# Engineering a nanobody against a DUF2007 domain

A lone arginine projects from a helix at the binding site of the target, a DUF2007 domain-containing protein from Bacteroidota. The site also takes in hydrophobic side chains, a β-strand and an acidic tail. The binder was a 121-residue nanobody. All structures and binding effects described here were computed, not measured, and may be mistaken.

Target sequence: MEEQFVLIATAADIYEGEIIRGMLEENGIEATLINKKDSEFLIGEVEVYVPADQVGQSREILKLHDEE

Starting nanobody: EVQLVESGGGLVQAGGFLRLSCELRGSTSSLRVSAWFRQAPGKEREFVAGMGNSPRYAEFVKGRFTISRDNAKSTVYLQMSSLKPEDTAIYFCARYSFDLVELREESAKYWGRGTQVTVSS

Predicted starting complex, target first:
């Protein structure tokens, strides 16, 4: 089975990205970060990807997050 | 107790302009992403503009509206220009905890009560 990942969220830096990824993985979501932020010019964002079949679950997890 | 307070709506002639405001009260730490939606009578609520790391706009906006943010005042703005009668709607602001690729209506954590915008021909 081919597993497809879709972009679900972006983060301003790698630290926020890791928080998002950790939260998703804590809830059983296979999340992957791609850091597209240019370290020299600080242009770009950190991208968070999840499996296509876990998009709905991921959105619910992120919606319910209170303060982390 | 989180509150979103919209203001700035009103009656304006076609071609006119308005500036909507949405102030966040109660909690500030995790609600940095904002969006504006609108709902005309008999229609579903639709995305207008959003502000996360950068602004985003629905296609129908076509450069007529500008979203901006004042973090010191916990307020997001929608500057509306070249208004058309079809822009007539109740405009709602929404807040999200994360910068989601798609700022869906059902993904919003908090909503304001809405402010009426009426554009006369």
């Amino acid at each position: 089975m081919e597993e497809q990942f879709v972009l679900i969220a972006t983060a301003a830096d790698i630290y926020e990205g890791e928080i998002i990824r950790g939260m998703l993985e804590e809830n059983g979501i296979e999340a992957t970060l791609i850091n597209k932020k240019d370290s020299e010019f600080l242009i770009g964002e950190v991208e968070v990807y999840v499996p296509a079949d876990q998009v709905g679950q991921s959105r619910e997890i992120l919606k319910l997050h209170d303060e982390e | 107790e989180v509150q979103l307070v919209e203001s700035g709506g009103g009656l304006v002639q076609a071609g006119g302009f308005l500036r909507l405001s949405c102030e966040l009260r109660g909690s500030t730490s995790s609600l940095r992403v904002s969006a504006w939606f609108r709902q005309a009578p008999g229609k579903e609520r639709e995305f207008v503009a959003g502000m996360g790391n950068s602004p985003r706009y629905a296609e129908f906006v076509k450069g007529r509206f500008t979203i901006s943010r004042d973090n010191a005042k916990s307020t997001v703005y929608l500057q509306m220009s070249s208004l058309k009668p079809e822009d007539t709607a109740i405009y709602f602001c929404a807040r999200y905890s994360f910068d989601l690729v798609e700022l869906r209506e059902e993904s919003a954590k908090y909503w304001g009560r809405g402010t009426q915008v009426t554009v006369s021909s």

Residues are numbered sequentially along each chain, not by an antibody scheme. The nanobody initially bound mostly through its third complementarity-determining region (CDR3). Its Phe98 lay against target Ile20, Met23, Leu62 and His65, while its Asp99 and Val101 formed backbone hydrogen bonds with target Thr10 and Ile8. Each variant was made from, and compared with, the best design so far, called the parent.

## 1. Positions 99 and 100

The CDR3 mutations Asp99→Asn and Leu100→Met were together predicted to be beneficial. Asparagine kept the hydrogen bonds to target Thr10 without placing a negative charge near target Glu45. Leucine had packed only against target Leu62, whereas the longer methionine also reached Ile8 and Arg59. Either less repulsion or fuller packing could explain the gain, and both mutations were carried forward.

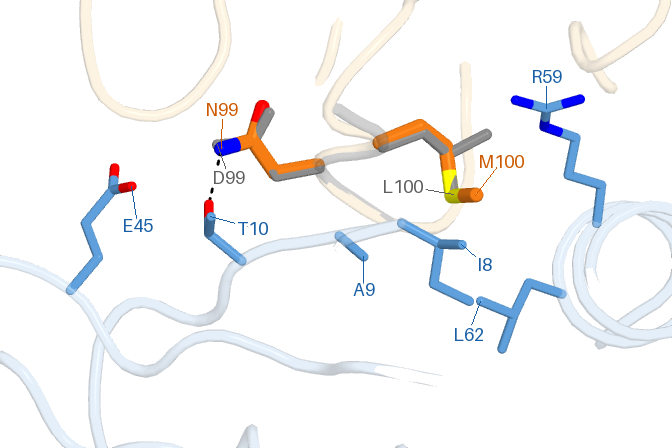
Asp99→Asn and Leu100→Met near target Ile8, Thr10, Glu45, Arg59 and Leu62, with old side chains gray, new ones orange and target residues blue. Each close-up shows one of several predicted models, with close polar atoms joined by dashes; the description keeps to bonds found in a majority of the models.

## 2. Position 97

Ser97→Ile, in CDR3, left predicted binding unchanged. Serine had only grazed target Leu62, Lys63 and His65, and isoleucine settled against His65. The added packing brought no clear advantage in this parent, so serine stayed.

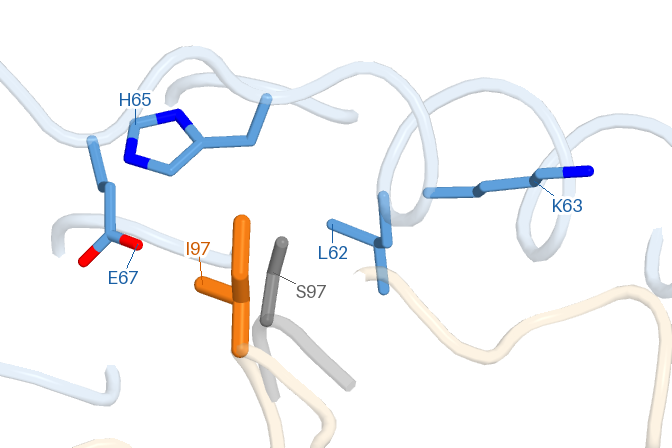
Ser97→Ile beside target Leu62, Lys63, His65 and Glu67.

## 3. Positions 98 and 109

Combining Phe98→Leu with Lys109→Tyr in CDR3 was predicted to be strongly deleterious. No reliable model of the complex emerged. In the parent, Phe98 covered the target's hydrophobic patch and Lys109 hydrogen-bonded to the backbone of target His65. Losing the ring, the amine or both may have been responsible, and the pair was discarded.

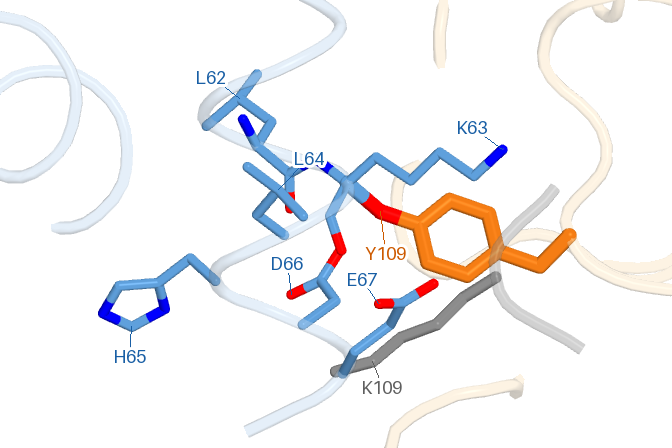
Lys109→Tyr beside the target segment from Leu62 to Glu67.

## 4. Positions 98 and 107

With Phe98→Tyr and Ser107→Arg, both in CDR3, predicted binding was greatly reduced. The binding orientation was uncertain. Ser107 had lain at the fringe of target Arg59 and Lys63, where an arginine could be repelled, while tyrosine brought a hydroxyl to the hydrophobic patch. This variant could not separate the two effects and was rejected.

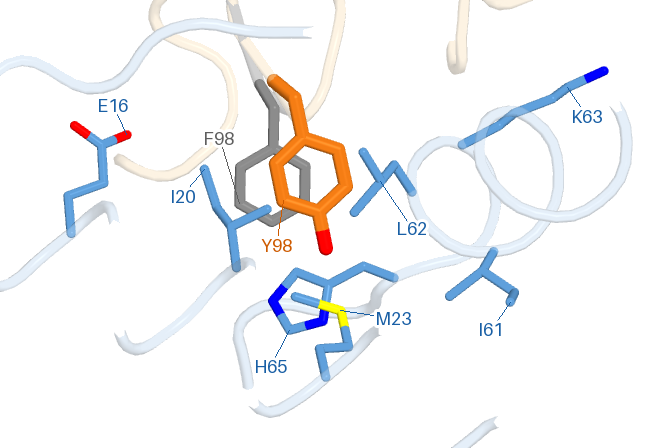
Phe98→Tyr near target Ile20, Met23, Leu62 and His65, with the variant superimposed on the earlier design's pose.

## 5. Positions 104 and 107

The CDR3 pair Arg104→Leu and Ser107→Asp was expected to enhance affinity. Arg104 had pressed its positive charge against target Arg59, which leucine scarcely touched. Asp107 packed against Arg59 and formed a salt bridge with it, and binder Glu106 gained a salt bridge to the same arginine. Better charge complementarity probably outweighed the lost packing between binder Val101 and target Ala9. This variant became the parent.

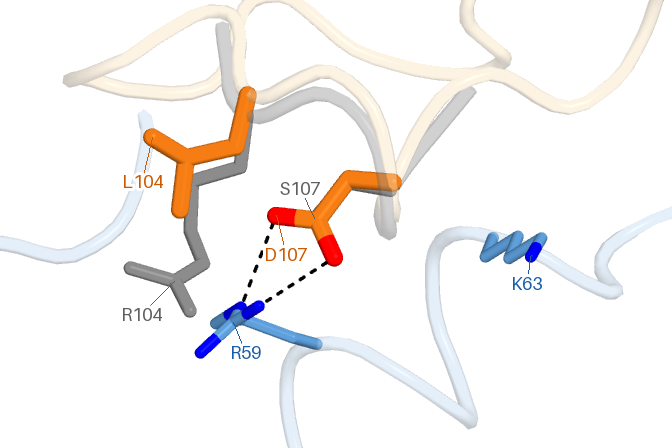
Arg104→Leu and Ser107→Asp beside target Arg59 and Lys63.

## 6. Positions 52 and 100

Gly52→Ser in CDR2, made with Met100→Leu, was expected to reduce affinity sharply. The nanobody could not be placed with confidence. Met100 had packed against target Arg59 and Leu62, while Gly52 had no stable target contact. Because leucine had been accommodated in the starting complex, its return seems an incomplete explanation, and serine may have strained a position that needs glycine. Neither was kept.

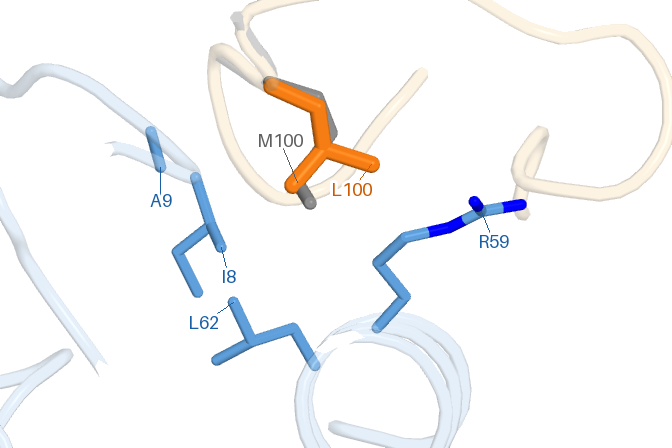
Met100→Leu near target Ile8, Ala9, Arg59 and Leu62.

## 7. Position 32

The CDR1 mutation Arg32→Lys was predicted to be neutral. Arginine had formed a salt bridge with target Glu16, whereas lysine made no persistent contact. The bridge therefore appeared to contribute little, as is common for exposed ion pairs. The parent was retained.

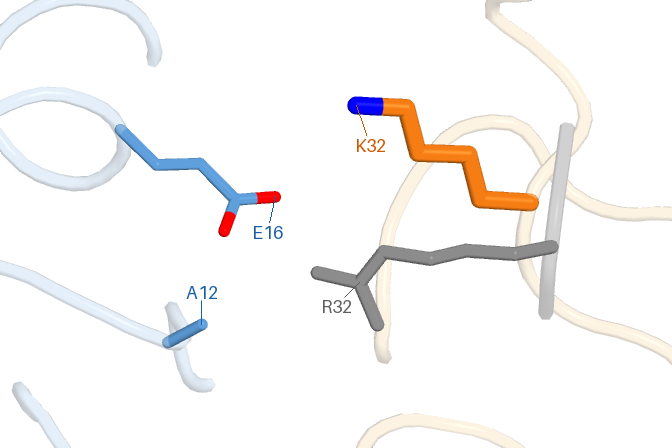
Arg32→Lys near target Ala12 and Glu16.

## 8. Positions 29 and 98

Predicted binding was greatly reduced by Ser29→Thr in CDR1 together with Phe98→Leu. No dependable complex was obtained. Ser29 had merely brushed target Glu67, while Phe98 spanned Ile20, Met23, Leu62 and His65 of the target. The smaller leucine, shared with variant 3, was the likelier cause, although it was not tested alone. The variant was dropped.

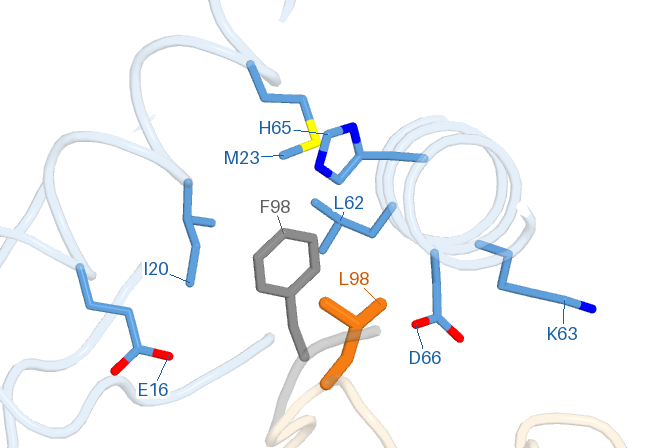
Phe98→Leu facing target Ile20, Met23, Leu62 and His65.

## 9. Position 30

Ser30→Asn, in CDR1, was expected to leave affinity unchanged. Serine had skimmed target Glu67 and Glu68, and asparagine packed against His65 and Glu67. Closer contact with this possibly mobile tail seemed to be worth little by itself, and the mutation was not adopted.

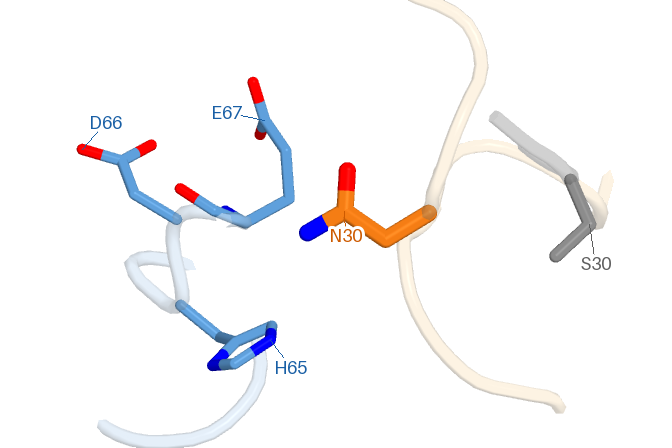
Ser30→Asn near target His65, Asp66 and Glu67, with the old binder superimposed on the new pose.

## 10. Position 34

Predicted binding was improved by Ser34→Met in CDR1. Neither side chain made steady contact with the target. Elsewhere, binder Lys109 gained packing against target Lys63, binder Arg32 lost its bridge to target Glu16, and binder Asn53 stopped packing on target Glu45. These shifts do not explain the gain, although methionine might have supported the loops from within the nanobody. It was carried forward.

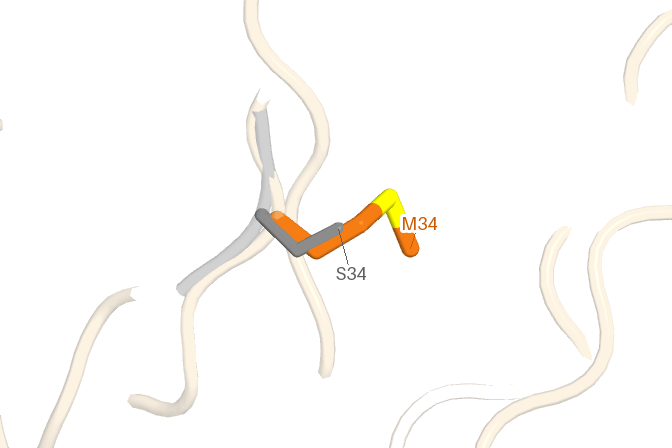
Ser34→Met, with no target residue close enough to be drawn.

## 11. Positions 28 and 107

Thr28→Ile in CDR1 and Asp107→Glu were jointly predicted to be neutral. Glutamate preserved the packing and salt bridge with target Arg59, suggesting that either acid could serve. Threonine had grazed target Glu68, whereas isoleucine packed on Glu67. New contacts, including those of binder Arg95 and Ser97 with that glutamate, may have been offset by binder Lys109 losing its hold on target Lys63 and Leu64. The parent stood.

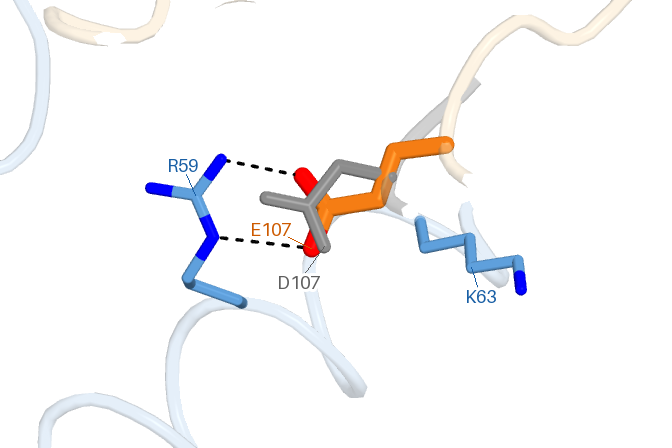
Asp107→Glu beside target Arg59 and Lys63.

## 12. Positions 98 and 106

Phe98→Leu with Glu106→Ile, both in CDR3, was predicted to be highly deleterious. Leucine still touched target Ile20 and Leu62 but no longer packed on Met23 or His65. Ile106 kept the backbone hydrogen bond to target Lys63 but could not form the salt bridge with Arg59. Binder Lys109 also lost contacts. Poorer packing and the missing charge could both have contributed, and the variant was rejected.

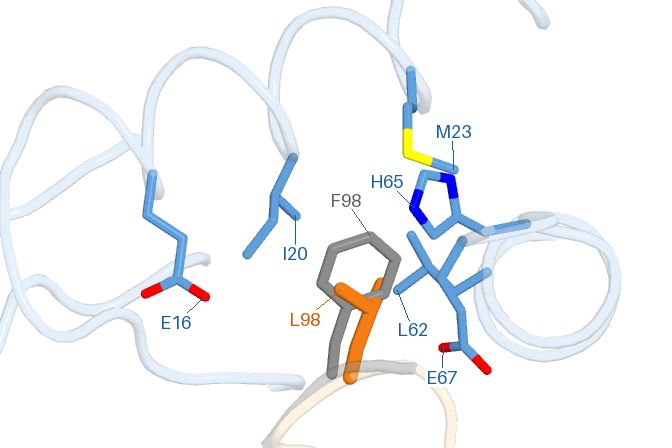
Phe98→Leu among target Ile20, Met23, Leu62 and His65.

## 13. Positions 98 and 107

The combination of Phe98→Gln and Asp107→His was expected to reduce affinity severely. It yielded no trustworthy binding orientation. Glutamine offered a polar amide to the hydrophobic patch, and histidine removed a negative charge that had paired with target Arg59. Either could have been costly, and neither was retained.

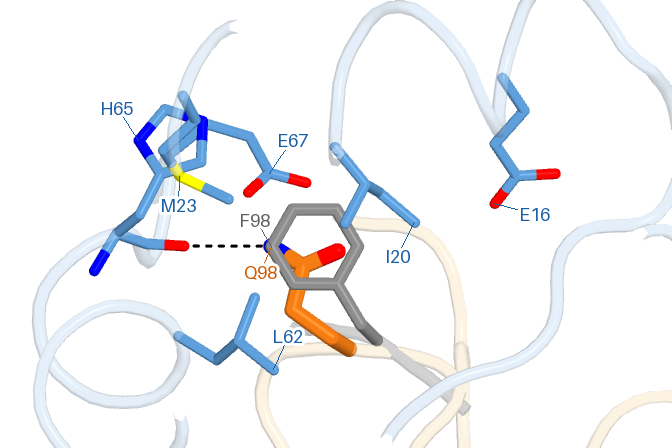
Phe98→Gln near target Ile20, Met23, Leu62 and His65.

## 14. Position 98

When Phe98→Tyr was made alone, predicted binding was unchanged. The ring still packed against target Ile20, Met23 and Leu62, and tyrosine hydrogen-bonded to His65 and Glu67 in place of the earlier packing on His65. An aromatic ring thus appeared to suffice. This pointed to Ser107→Arg as the main liability in variant 4, although the parents differed. Phenylalanine was kept.

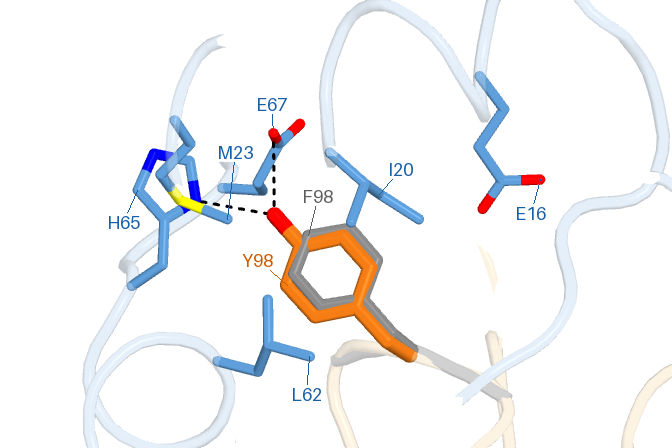
Phe98→Tyr among target Ile20, Met23, Leu62, His65 and Glu67.

## 15. Positions 100 and 106

Met100→Tyr and Glu106→Asp together greatly reduced predicted binding. Tyrosine packed on target Arg59 and Leu62, as methionine had. The shorter Asp106 kept the backbone hydrogen bond to target Lys63 but lost the salt bridge to Arg59, and binder Lys109 lost its contacts with target Lys63 and Leu64. Insufficient reach at 106 or excess bulk at 100 may have been to blame. The pair was discarded.

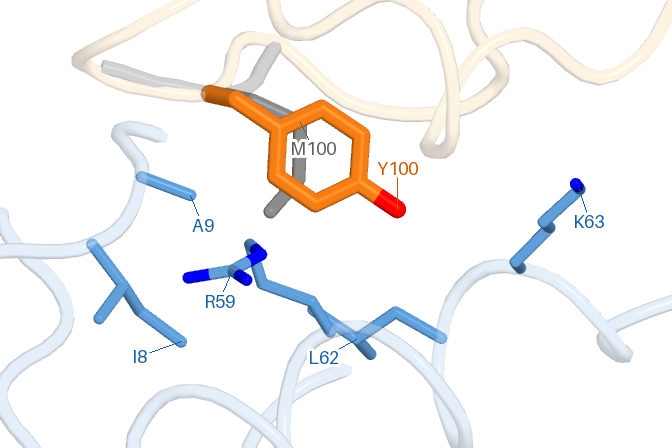
Met100→Tyr near target Ile8, Arg59, Leu62 and Lys63.

## 16. Positions 97 and 99

Ser97→Pro with Asn99→Glu was predicted to be deleterious. In this parent, serine hydrogen-bonded to the backbone of target His65, whereas proline only packed against Lys63 and His65. Glu99 retained the backbone pairing with target Thr10 but lost the side-chain hydrogen bond, and it returned an acid to the vicinity of target Glu45. Those changes, or proline's rigidity, may explain the decline. Neither mutation was adopted.

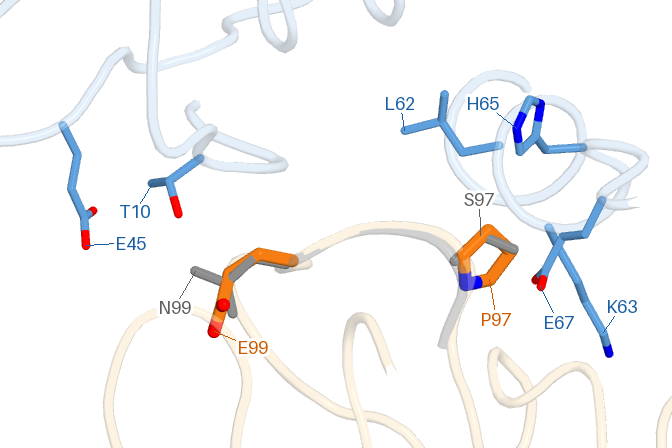
Ser97→Pro and Asn99→Glu near target Thr10, Glu45, Lys63 and His65.

## 17. Position 100

On its own, Met100→Glu was predicted to be strongly deleterious. No credible complex was modelled. Methionine had lain against target Arg59 and Leu62. Although an acid might seem a natural partner for the arginine, the result suggested that this position needs nonpolar packing and cannot pay the cost of shielding a carboxylate from water. Methionine remained.

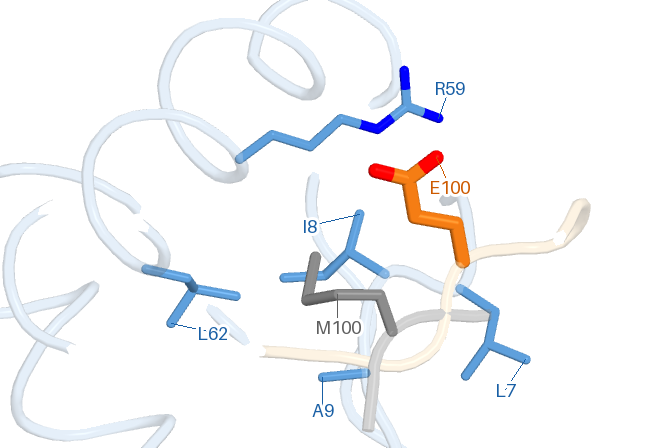
Met100→Glu near target Leu7, Ile8, Ala9, Arg59 and Leu62.

## 18. Position 97

Ser97→Ile, made again in the current parent, was predicted to be beneficial. Isoleucine gave up serine's hydrogen bond to the backbone of target His65 but packed against both His65 and Glu67. Binder Arg95 also gained a salt bridge to that glutamate. The same mutation had been neutral in variant 2, so its value apparently depended on the mutations acquired since. This variant became the parent.

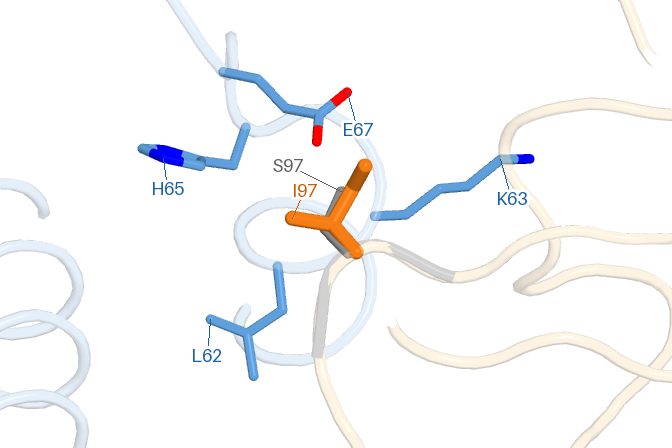
Ser97→Ile beside target Leu62, Lys63, His65 and Glu67.

## 19. Positions 32 and 99

Arg32→Lys combined with Asn99→Ser was expected to reduce affinity. In this parent, Arg32 packed against target Glu67 and formed a salt bridge with it, but lysine made only glancing contact. Serine preserved the hydrogen bonds to target Thr10. Binder Ile97 and Lys109 lost their packing on target His65 and Leu64, respectively. Arg32 may have mattered more with its new partner than in variant 7, although an effect of serine could not be excluded. The parent was retained.

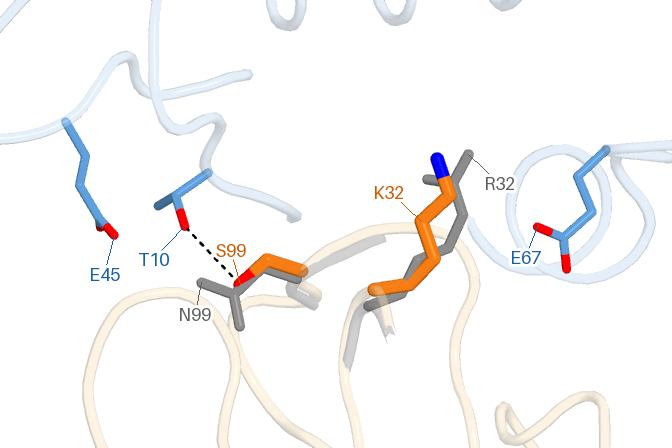
Arg32→Lys and Asn99→Ser near target Thr10, Glu45 and Glu67.

## The final design

The best design was variant 18, carrying Ser34→Met, Ser97→Ile, Asp99→Asn, Leu100→Met, Arg104→Leu and Ser107→Asp. Its predicted binding was greatly improved over that of the starting nanobody, and its interface was modelled with confidence.

Final nanobody: EVQLVESGGGLVQAGGFLRLSCELRGSTSSLRVMAWFRQAPGKEREFVAGMGNSPRYAEFVKGRFTISRDNAKSTVYLQMSSLKPEDTAIYFCARYIFNMVELLEEDAKYWGRGTQVTVSS

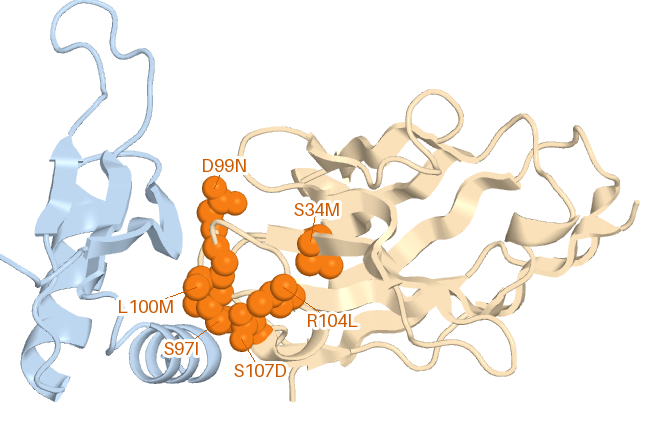
The final complex, with the target pale blue, the binder pale orange and the side chains that differ from the start shown as orange spheres.

## What the target wants from a binder

The predictions favored a hydrophobic CDR3 center, with an aromatic ring at binder position 98 covering target Ile20, Met23 and Leu62, and methionine at 100 against target Arg59 and Leu62. Beside these, binder Asn99 and Val101 paired with the target strand at Thr10 and Ile8, with a neutral hydrogen-bonding side chain favored at 99.

Around target Arg59, the preferred arrangement was glutamate at binder position 106, either acid at 107 and an uncharged residue at 104. Along the target's tail, the best model had binder Ile97 against His65 and Glu67, Arg32 and Arg95 paired with Glu67, and Lys109 holding the stretch from Lys63 to His65. Methionine at binder position 34 helped without touching the target.

The predictions argued most directly against glutamate at binder position 100. On the weaker evidence of paired mutations, they also disfavored a nonaromatic residue at 98, an acid at 99, a shorter or uncharged side chain at 106, and positive charge facing target Arg59 from 104 or 107.